# Reading a nanobody interface, side chain by side chain

An arginine on one of the target's helices faces the nanobody, offering a positive charge at its tip and a long stem to pack against. The target is an antibiotic biosynthesis monooxygenase from an unclassified Herbaspirillum, possibly a single domain of it. Every structure and outcome here is computed, and none comes from an experiment.

Target: MQKILISYSTRPERADENADLIRDVFDELRKTAPEGLRYMALRAANGQFFHFLQAPEGVEPFAQSEAFASFQWDIRTRLLAPAQRLDVTVVGSYGMTDDDS

Starting nanobody: QVQLVESGGGLVQAGGSLRLSCAASGSTVSKYDVGWYRQAPGKQRELVAVINKGGSIFYADSVEGRSTISSDNAKNTVYLQLSSLKPEDTAVYYCNADKNGILSMRPDDDYWGQGTQVTVSS

Structure prediction before any mutation:
Amino acid sequence: MQKILISYSTRPERADENADLIRDVFDELRKTAPEGLRYMALRAANGQFFHFLQAPEGVEPFAQSEAFASFQWDIRTRLLAPAQRLDVTVVGSYGMTDDDS
Amino acid sequence: QVQLVESGGGLVQAGGSLRLSCAASGSTVSKYDVGWYRQAPGKQRELVAVINKGGSIFYADSVEGRSTISSDNAKNTVYLQLSSLKPEDTAVYYCNADKNGILSMRPDDDYWGQGTQVTVSS
Repeated sequence: MQKILISYSTRPERADENADLIRDVFDELRKTAPEGLRYMALRAANGQFFHFLQAPEGVEPFAQSEAFASFQWDIRTRLLAPAQRLDVTVVGSYGMTDDDS
Repeated sequence: QVQLVESGGGLVQAGGSLRLSCAASGSTVSKYDVGWYRQAPGKQRELVAVINKGGSIFYADSVEGRSTISSDNAKNTVYLQLSSLKPEDTAVYYCNADKNGILSMRPDDDYWGQGTQVTVSS
């Protein structure tokens, strides 16, 4: 299992657009339910976005995703600076999202 | 594995033009999204222009109408033509080649050149 964290800040006027494009990716994921993918996207009040992804090595979970292609297509124009990518290990996790919803 | 070499920078008067070149070796530029970025002292590295591997072109607002990005696949080179240069365009200009985009699970295949200095005098 490979785990990565991506972070970046968007231009303020492009943040809502960026979030909407991410929501479209998640709407598509709920329909396709790809095996082995764990994915959470977060938006901070200061305009930062964080993407945590976990997938089996050698798997590209978005290769056939139209929603992801739309998200990524012009993303560089939405960013204040290039995104940062980190390979990560989980130190701990507990009730990551709303389990009762 | 991929090497990028920028050239074409220099000192130019305001209102002038420059053509920056990004020569690639080790792979073909057509397999990558190729972008030009710039960094002025004390500022973050910011996008200038990008040409995606499918041929789509995007410009930063600050240079739209004053720049043209193009590729010459036979020379394995991407160009940035800058015109109507202003003192605020003064920066080191970097070429970037990115194969997989920002959310790919593939190993990062993202390369940067050494940069070329552009100085615009008033």

Numbering runs sequentially along each chain, without an antibody scheme. That arginine is the target's Arg76, and the binder's CDR3 reaches past it into a hydrophobic pocket between helix and strands. All changes are in the binder, and the starting design is our first lead.

## 1. Position 103

Does p.Leu103Val make a worse binder? No, it is predicted to bind better. In CDR3, leucine packs against the target's Ile6, His51, Phe68 and Phe71. Valine keeps these, adding Leu53 and a backbone hydrogen bond to Gln72. The shorter, branched side chain may seat the loop more snugly. This mutant becomes the current lead.

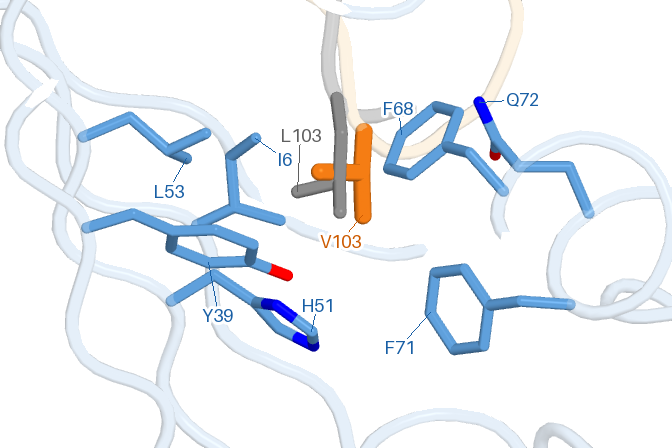
The p.Leu103Val change near Ile6, Phe68 and Phe71, with the old side chain gray, the new one orange and target residues blue. These views use one predicted model apiece and draw its polar contacts as dashes; the text counts only contacts that most of the models share.

## 2. Position 52

We want a binder at least as good as the current lead, so does p.Asn52Gln qualify? Yes, it is predicted to match it. Either amide at this CDR2 position only grazes the target's Trp73 and Arg76, so extra length seems to add nothing. We keep asparagine.

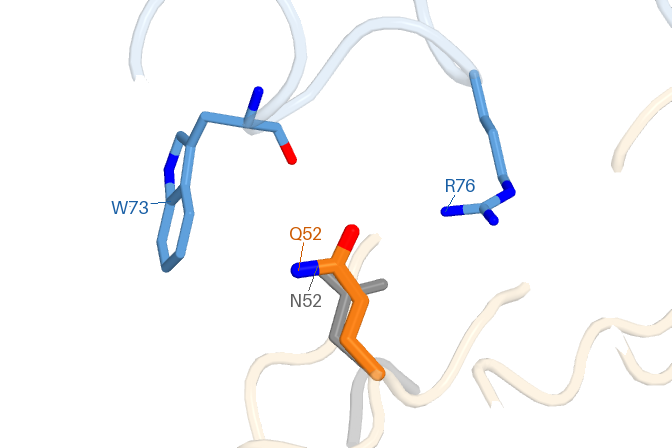
The p.Asn52Gln change beside target Trp73 and Arg76.

## 3. Position 98

Would p.Asp98Trp compromise the hold on the target? Yes, severely, by prediction. This CDR3 aspartate forms a salt bridge with the target's Arg76, whereas tryptophan only packs against it. The binder's Asp33 loses its own bridge to Arg76 too, so the arginine probably suffers for lack of charged partners.

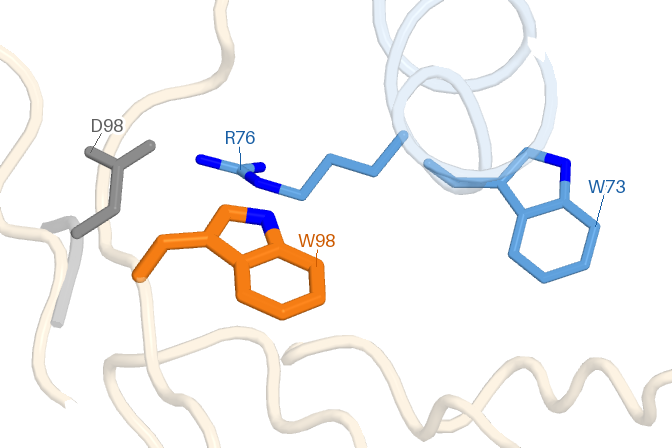
The p.Asp98Trp change beside target Trp73 and Arg76.

## 4. Position 104

Would adopting p.Ser104Leu improve our hit? No, the prediction is a large setback. This CDR3 serine hydrogen-bonds through its backbone to the target's Arg85. With leucine, no reliable complex emerges, so we can only guess that the loop lacks room for it.

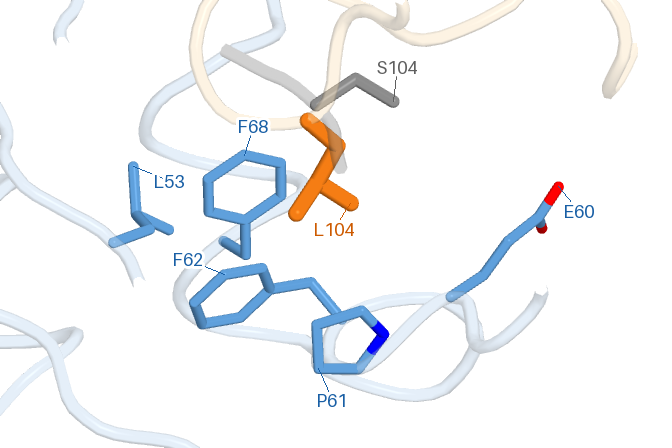
The p.Ser104Leu change near target Leu53, Glu60 and Phe68.

## 5. Positions 103 and 105

Is binding weaker after p.Val103Ile + p.Met105Leu? No, it is predicted to be about the same. Isoleucine keeps valine's contacts and adds packing against the target's Gln72. Further along CDR3, leucine retains methionine's packing on the target's Leu53, Ala55 and Pro61, but gives up that on Gln2, Ile4 and Gln54, and a backbone bond to Arg85. These hydrophobic substitutes seem adequate together, but the lead stays.

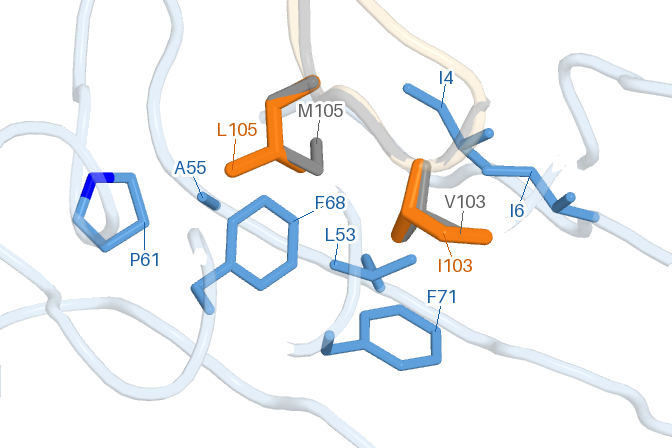
The p.Val103Ile + p.Met105Leu changes among target Ile4, Leu53, Pro61 and Phe71.

## 6. Position 101

Does p.Gly101Thr measure up to the current lead? No, it is predicted to fall far short. Both residues merely brush the target's Gln72 and Arg76, so local contacts explain little. Framework contacts with the target's Arg76, Thr77 and Ala81 vanish, perhaps because CDR3 needs glycine's backbone freedom to sit properly.

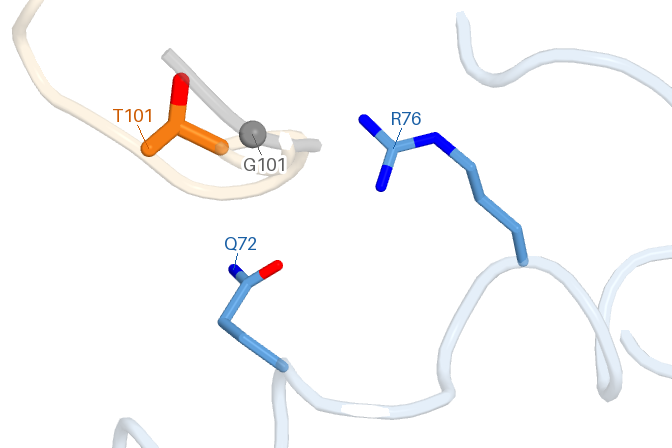
The p.Gly101Thr change near target Gln72 and Arg76.

## 7. Position 33

Might p.Asp33Trp loosen the grip? Yes, a much looser grip is expected. This CDR1 aspartate packs against the target's Arg76 and pairs with its charge. Tryptophan lies against the target's Ala69 and Trp73 instead. Aromatic packing apparently cannot replace the salt bridge.

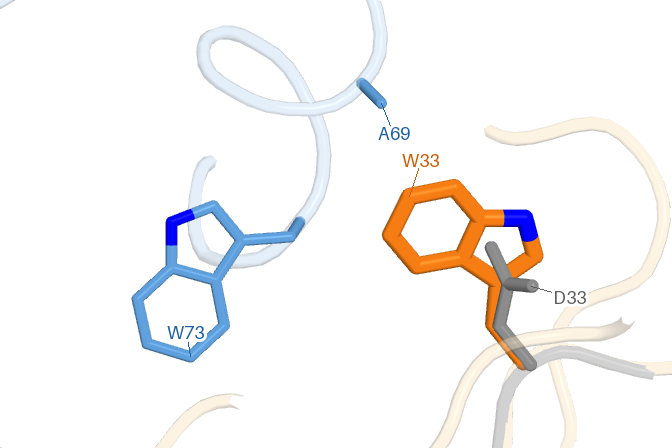
The p.Asp33Trp change near target Ala69 and Trp73, with the old binder laid onto the new pose.

## 8. Position 103

Would switching to p.Val103Ile alone be progress? No, it is a sideways move in the prediction. Isoleucine touches the same target pocket residues and keeps the backbone bond to Gln72. Both side chains branch next to the backbone, unlike leucine, which suggests shape matters more than size here. Valine stays.

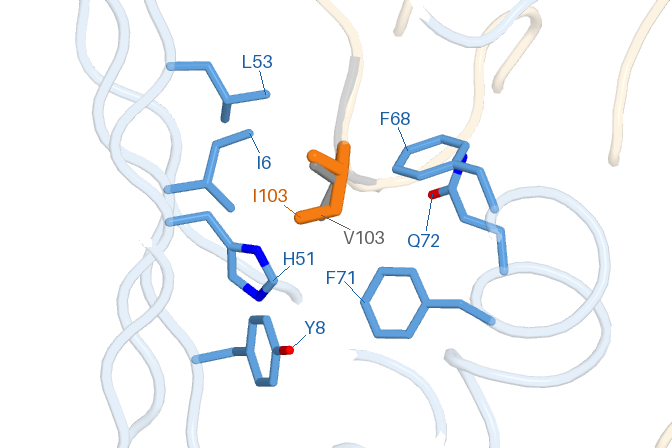
The p.Val103Ile change among target Ile6, His51, Phe68 and Phe71.

## 9. Positions 103 and 108

Does p.Val103Ile + p.Asp108Lys leave us a poorer binder? No, predicted binding is much the same. Isoleucine again fills the pocket. Position 108 of CDR3 hardly meets the target's Arg85 with either charge, which may be why the reversal is tolerated. The lead is unchanged.

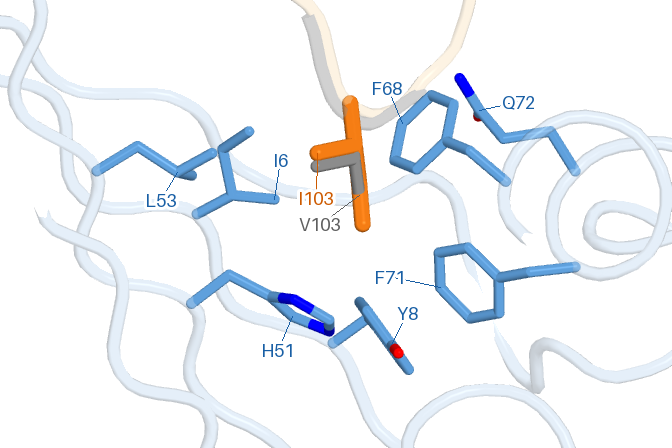
The p.Val103Ile change among target Leu53, Phe71 and Gln72.

## 10. Position 105

Can p.Met105Gly clear the bar set by the current lead? No, it misses by a wide predicted margin. Methionine spreads across the target's Gln2, Ile4, Leu53, Gln54, Ala55 and Pro61, while the glycine mutant yields no trustworthy pose. Since leucine was tolerated, this patch probably needs hydrophobic bulk.

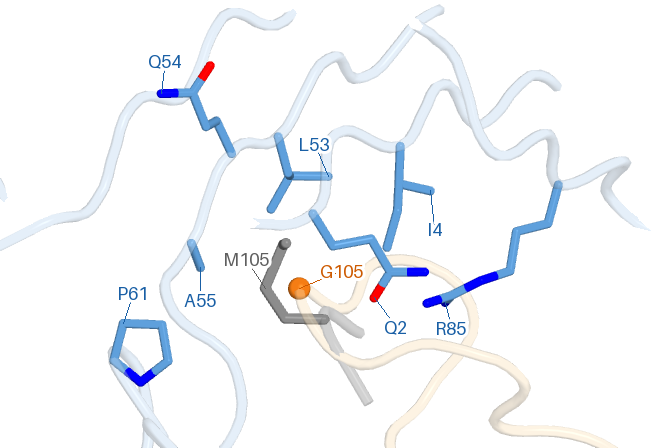
The p.Met105Gly change near target Ile4, Leu53, Ala55 and Pro61.

## 11. Positions 58 and 102

Would p.Phe58Leu + p.Ile102Val weaken the hold? Unlikely; the modelled hold tightens. In CDR2, leucine covers the target's Trp73, Asp74 and Thr77, as phenylalanine did. In CDR3, valine still packs on the target's Ile75 and Arg76, without isoleucine's backbone bond to Gln72. The contacts do not explain the gain, and we cannot credit either change alone. Both enter the current lead.

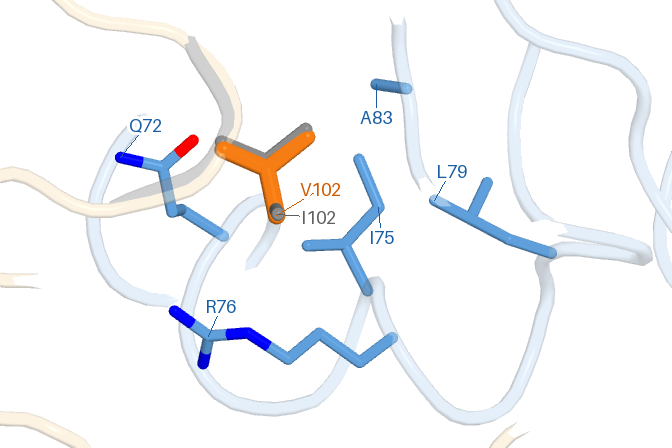
The p.Ile102Val change beside target Ile75 and Arg76.

## 12. Position 107

Would taking on p.Pro107Ile advance our hit? Yes, it is a predicted improvement. This CDR3 proline scarcely reaches the target's Arg85, but isoleucine packs against Ile4, Arg85, Leu86 and Asp87 on the strands. Arg85 also gains a salt bridge from the binder's Asp98 and backbone bonds from Gly101 and Val102, while losing one from Met105. New packing and a resettled loop plausibly both help. We carry it forward.

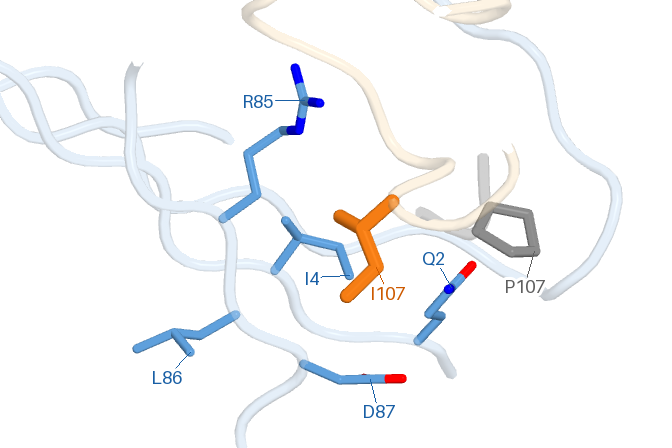
The p.Pro107Ile change against target Ile4, Arg85, Leu86 and Asp87.

## 13. Positions 50 and 98

Is the binder worse off with p.Val50Ile + p.Asp98Ser? Yes, it is predicted to bind far worse. In CDR2, isoleucine packs on the target's Arg76, which valine only skimmed. Serine, though, replaces salt bridges to the target's Arg76 and Arg85 with a hydrogen bond to Arg76. Lost charge fits the tryptophan result at 98, although this pair cannot isolate the cause.

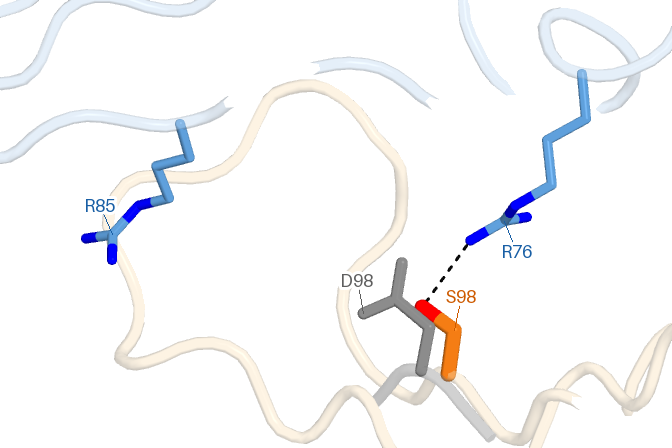
The p.Asp98Ser change near target Arg76 and Arg85.

## 14. Position 100

Is p.Asn100Asp at least the equal of the current lead? No, its predicted binding falls short. This CDR3 asparagine lightly touches the target's Gln72. Aspartate gains a backbone bond there but brings a negative charge near the target's Glu60, and repulsion probably outweighs the bond.

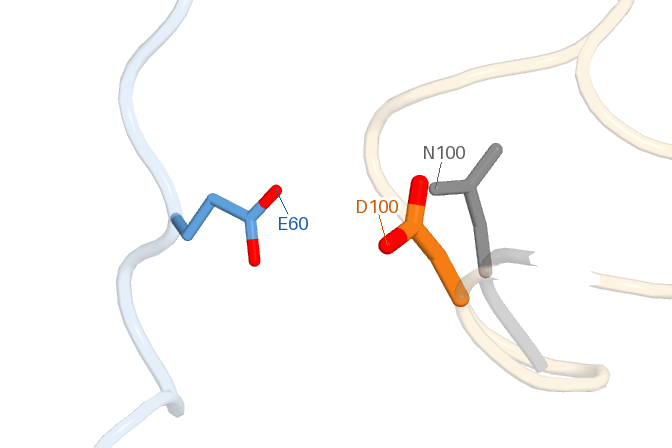
The p.Asn100Asp change near target Glu60.

## 15. Positions 101 and 107

Does p.Gly101Ser + p.Ile107Val put the grip at risk? Yes, the computed grip is far weaker. Serine packs on the target's Gln72 and loses glycine's backbone bond to Arg85. Valine keeps only Arg85 from isoleucine's patch. The pose shifts and framework contacts are lost. Either change could be responsible, though threonine at 101 also fared badly.

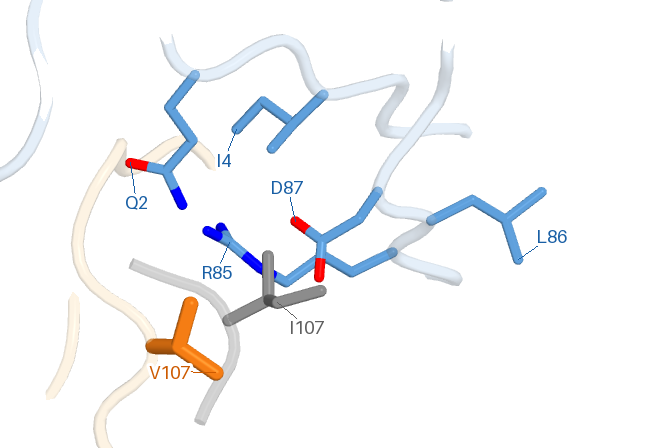
The p.Ile107Val change near target Ile4, Arg85 and Leu86.

## 16. Position 104

Would trading the current lead for p.Ser104Asn pay off? No, a major setback is predicted. Serine now only skirts the target's Ile4, Ile6 and Leu53, and asparagine does likewise while grazing Arg85. The contacts offer no clear reason, but with polar asparagine and nonpolar leucine both failing, size is the likely problem.

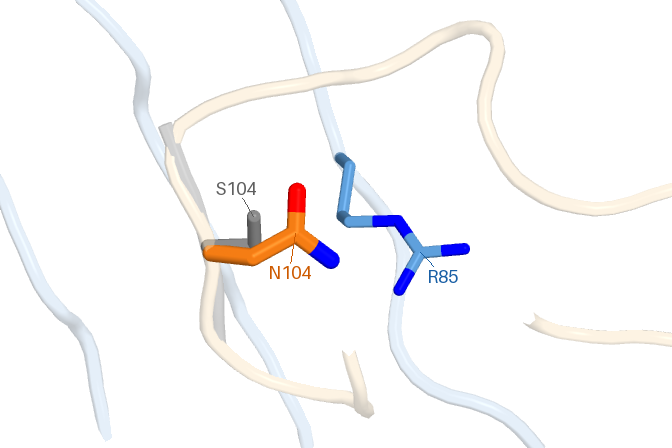
The p.Ser104Asn change near target Arg85.

## What this target wants

The best design carries p.Phe58Leu + p.Ile102Val + p.Leu103Val + p.Pro107Ile. Its interface is confidently modelled, and it is predicted to bind far better than the start.

Final nanobody: QVQLVESGGGLVQAGGSLRLSCAASGSTVSKYDVGWYRQAPGKQRELVAVINKGGSILYADSVEGRSTISSDNAKNTVYLQLSSLKPEDTAVYYCNADKNGVVSMRIDDDYWGQGTQVTVSS

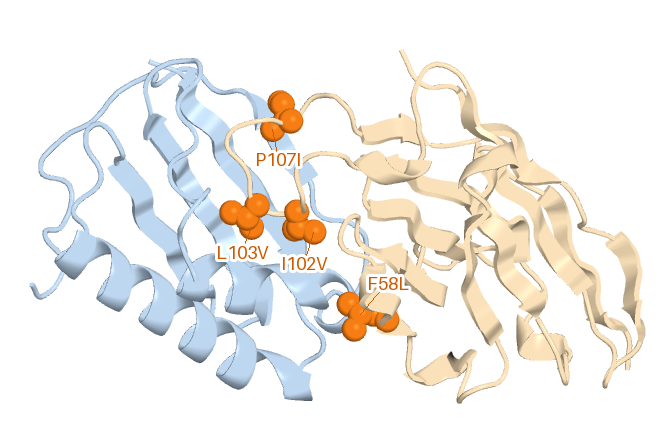
The whole final complex, with the target pale blue, the binder pale orange and side chains that differ from the start as orange spheres.

The predictions favor aspartates at binder positions 33 and 98, with Asp33 facing the target's Arg76 and Asp98 pairing with both Arg76 and Arg85. They favor hydrophobic anchors along CDR3: valine or isoleucine at 103 in the pocket by the target's Phe68 and Phe71, methionine or perhaps leucine at 105, and isoleucine at 107 against the strands. The binder's Leu58 and Val102 are favored as a pair along the helix, while positions 52 and 108 appear more forgiving.

They argue against enlarging the binder's Gly101 or Ser104, stripping the side chain from 105, giving up either key aspartate, or placing a negative charge at 100, near the target's Glu60.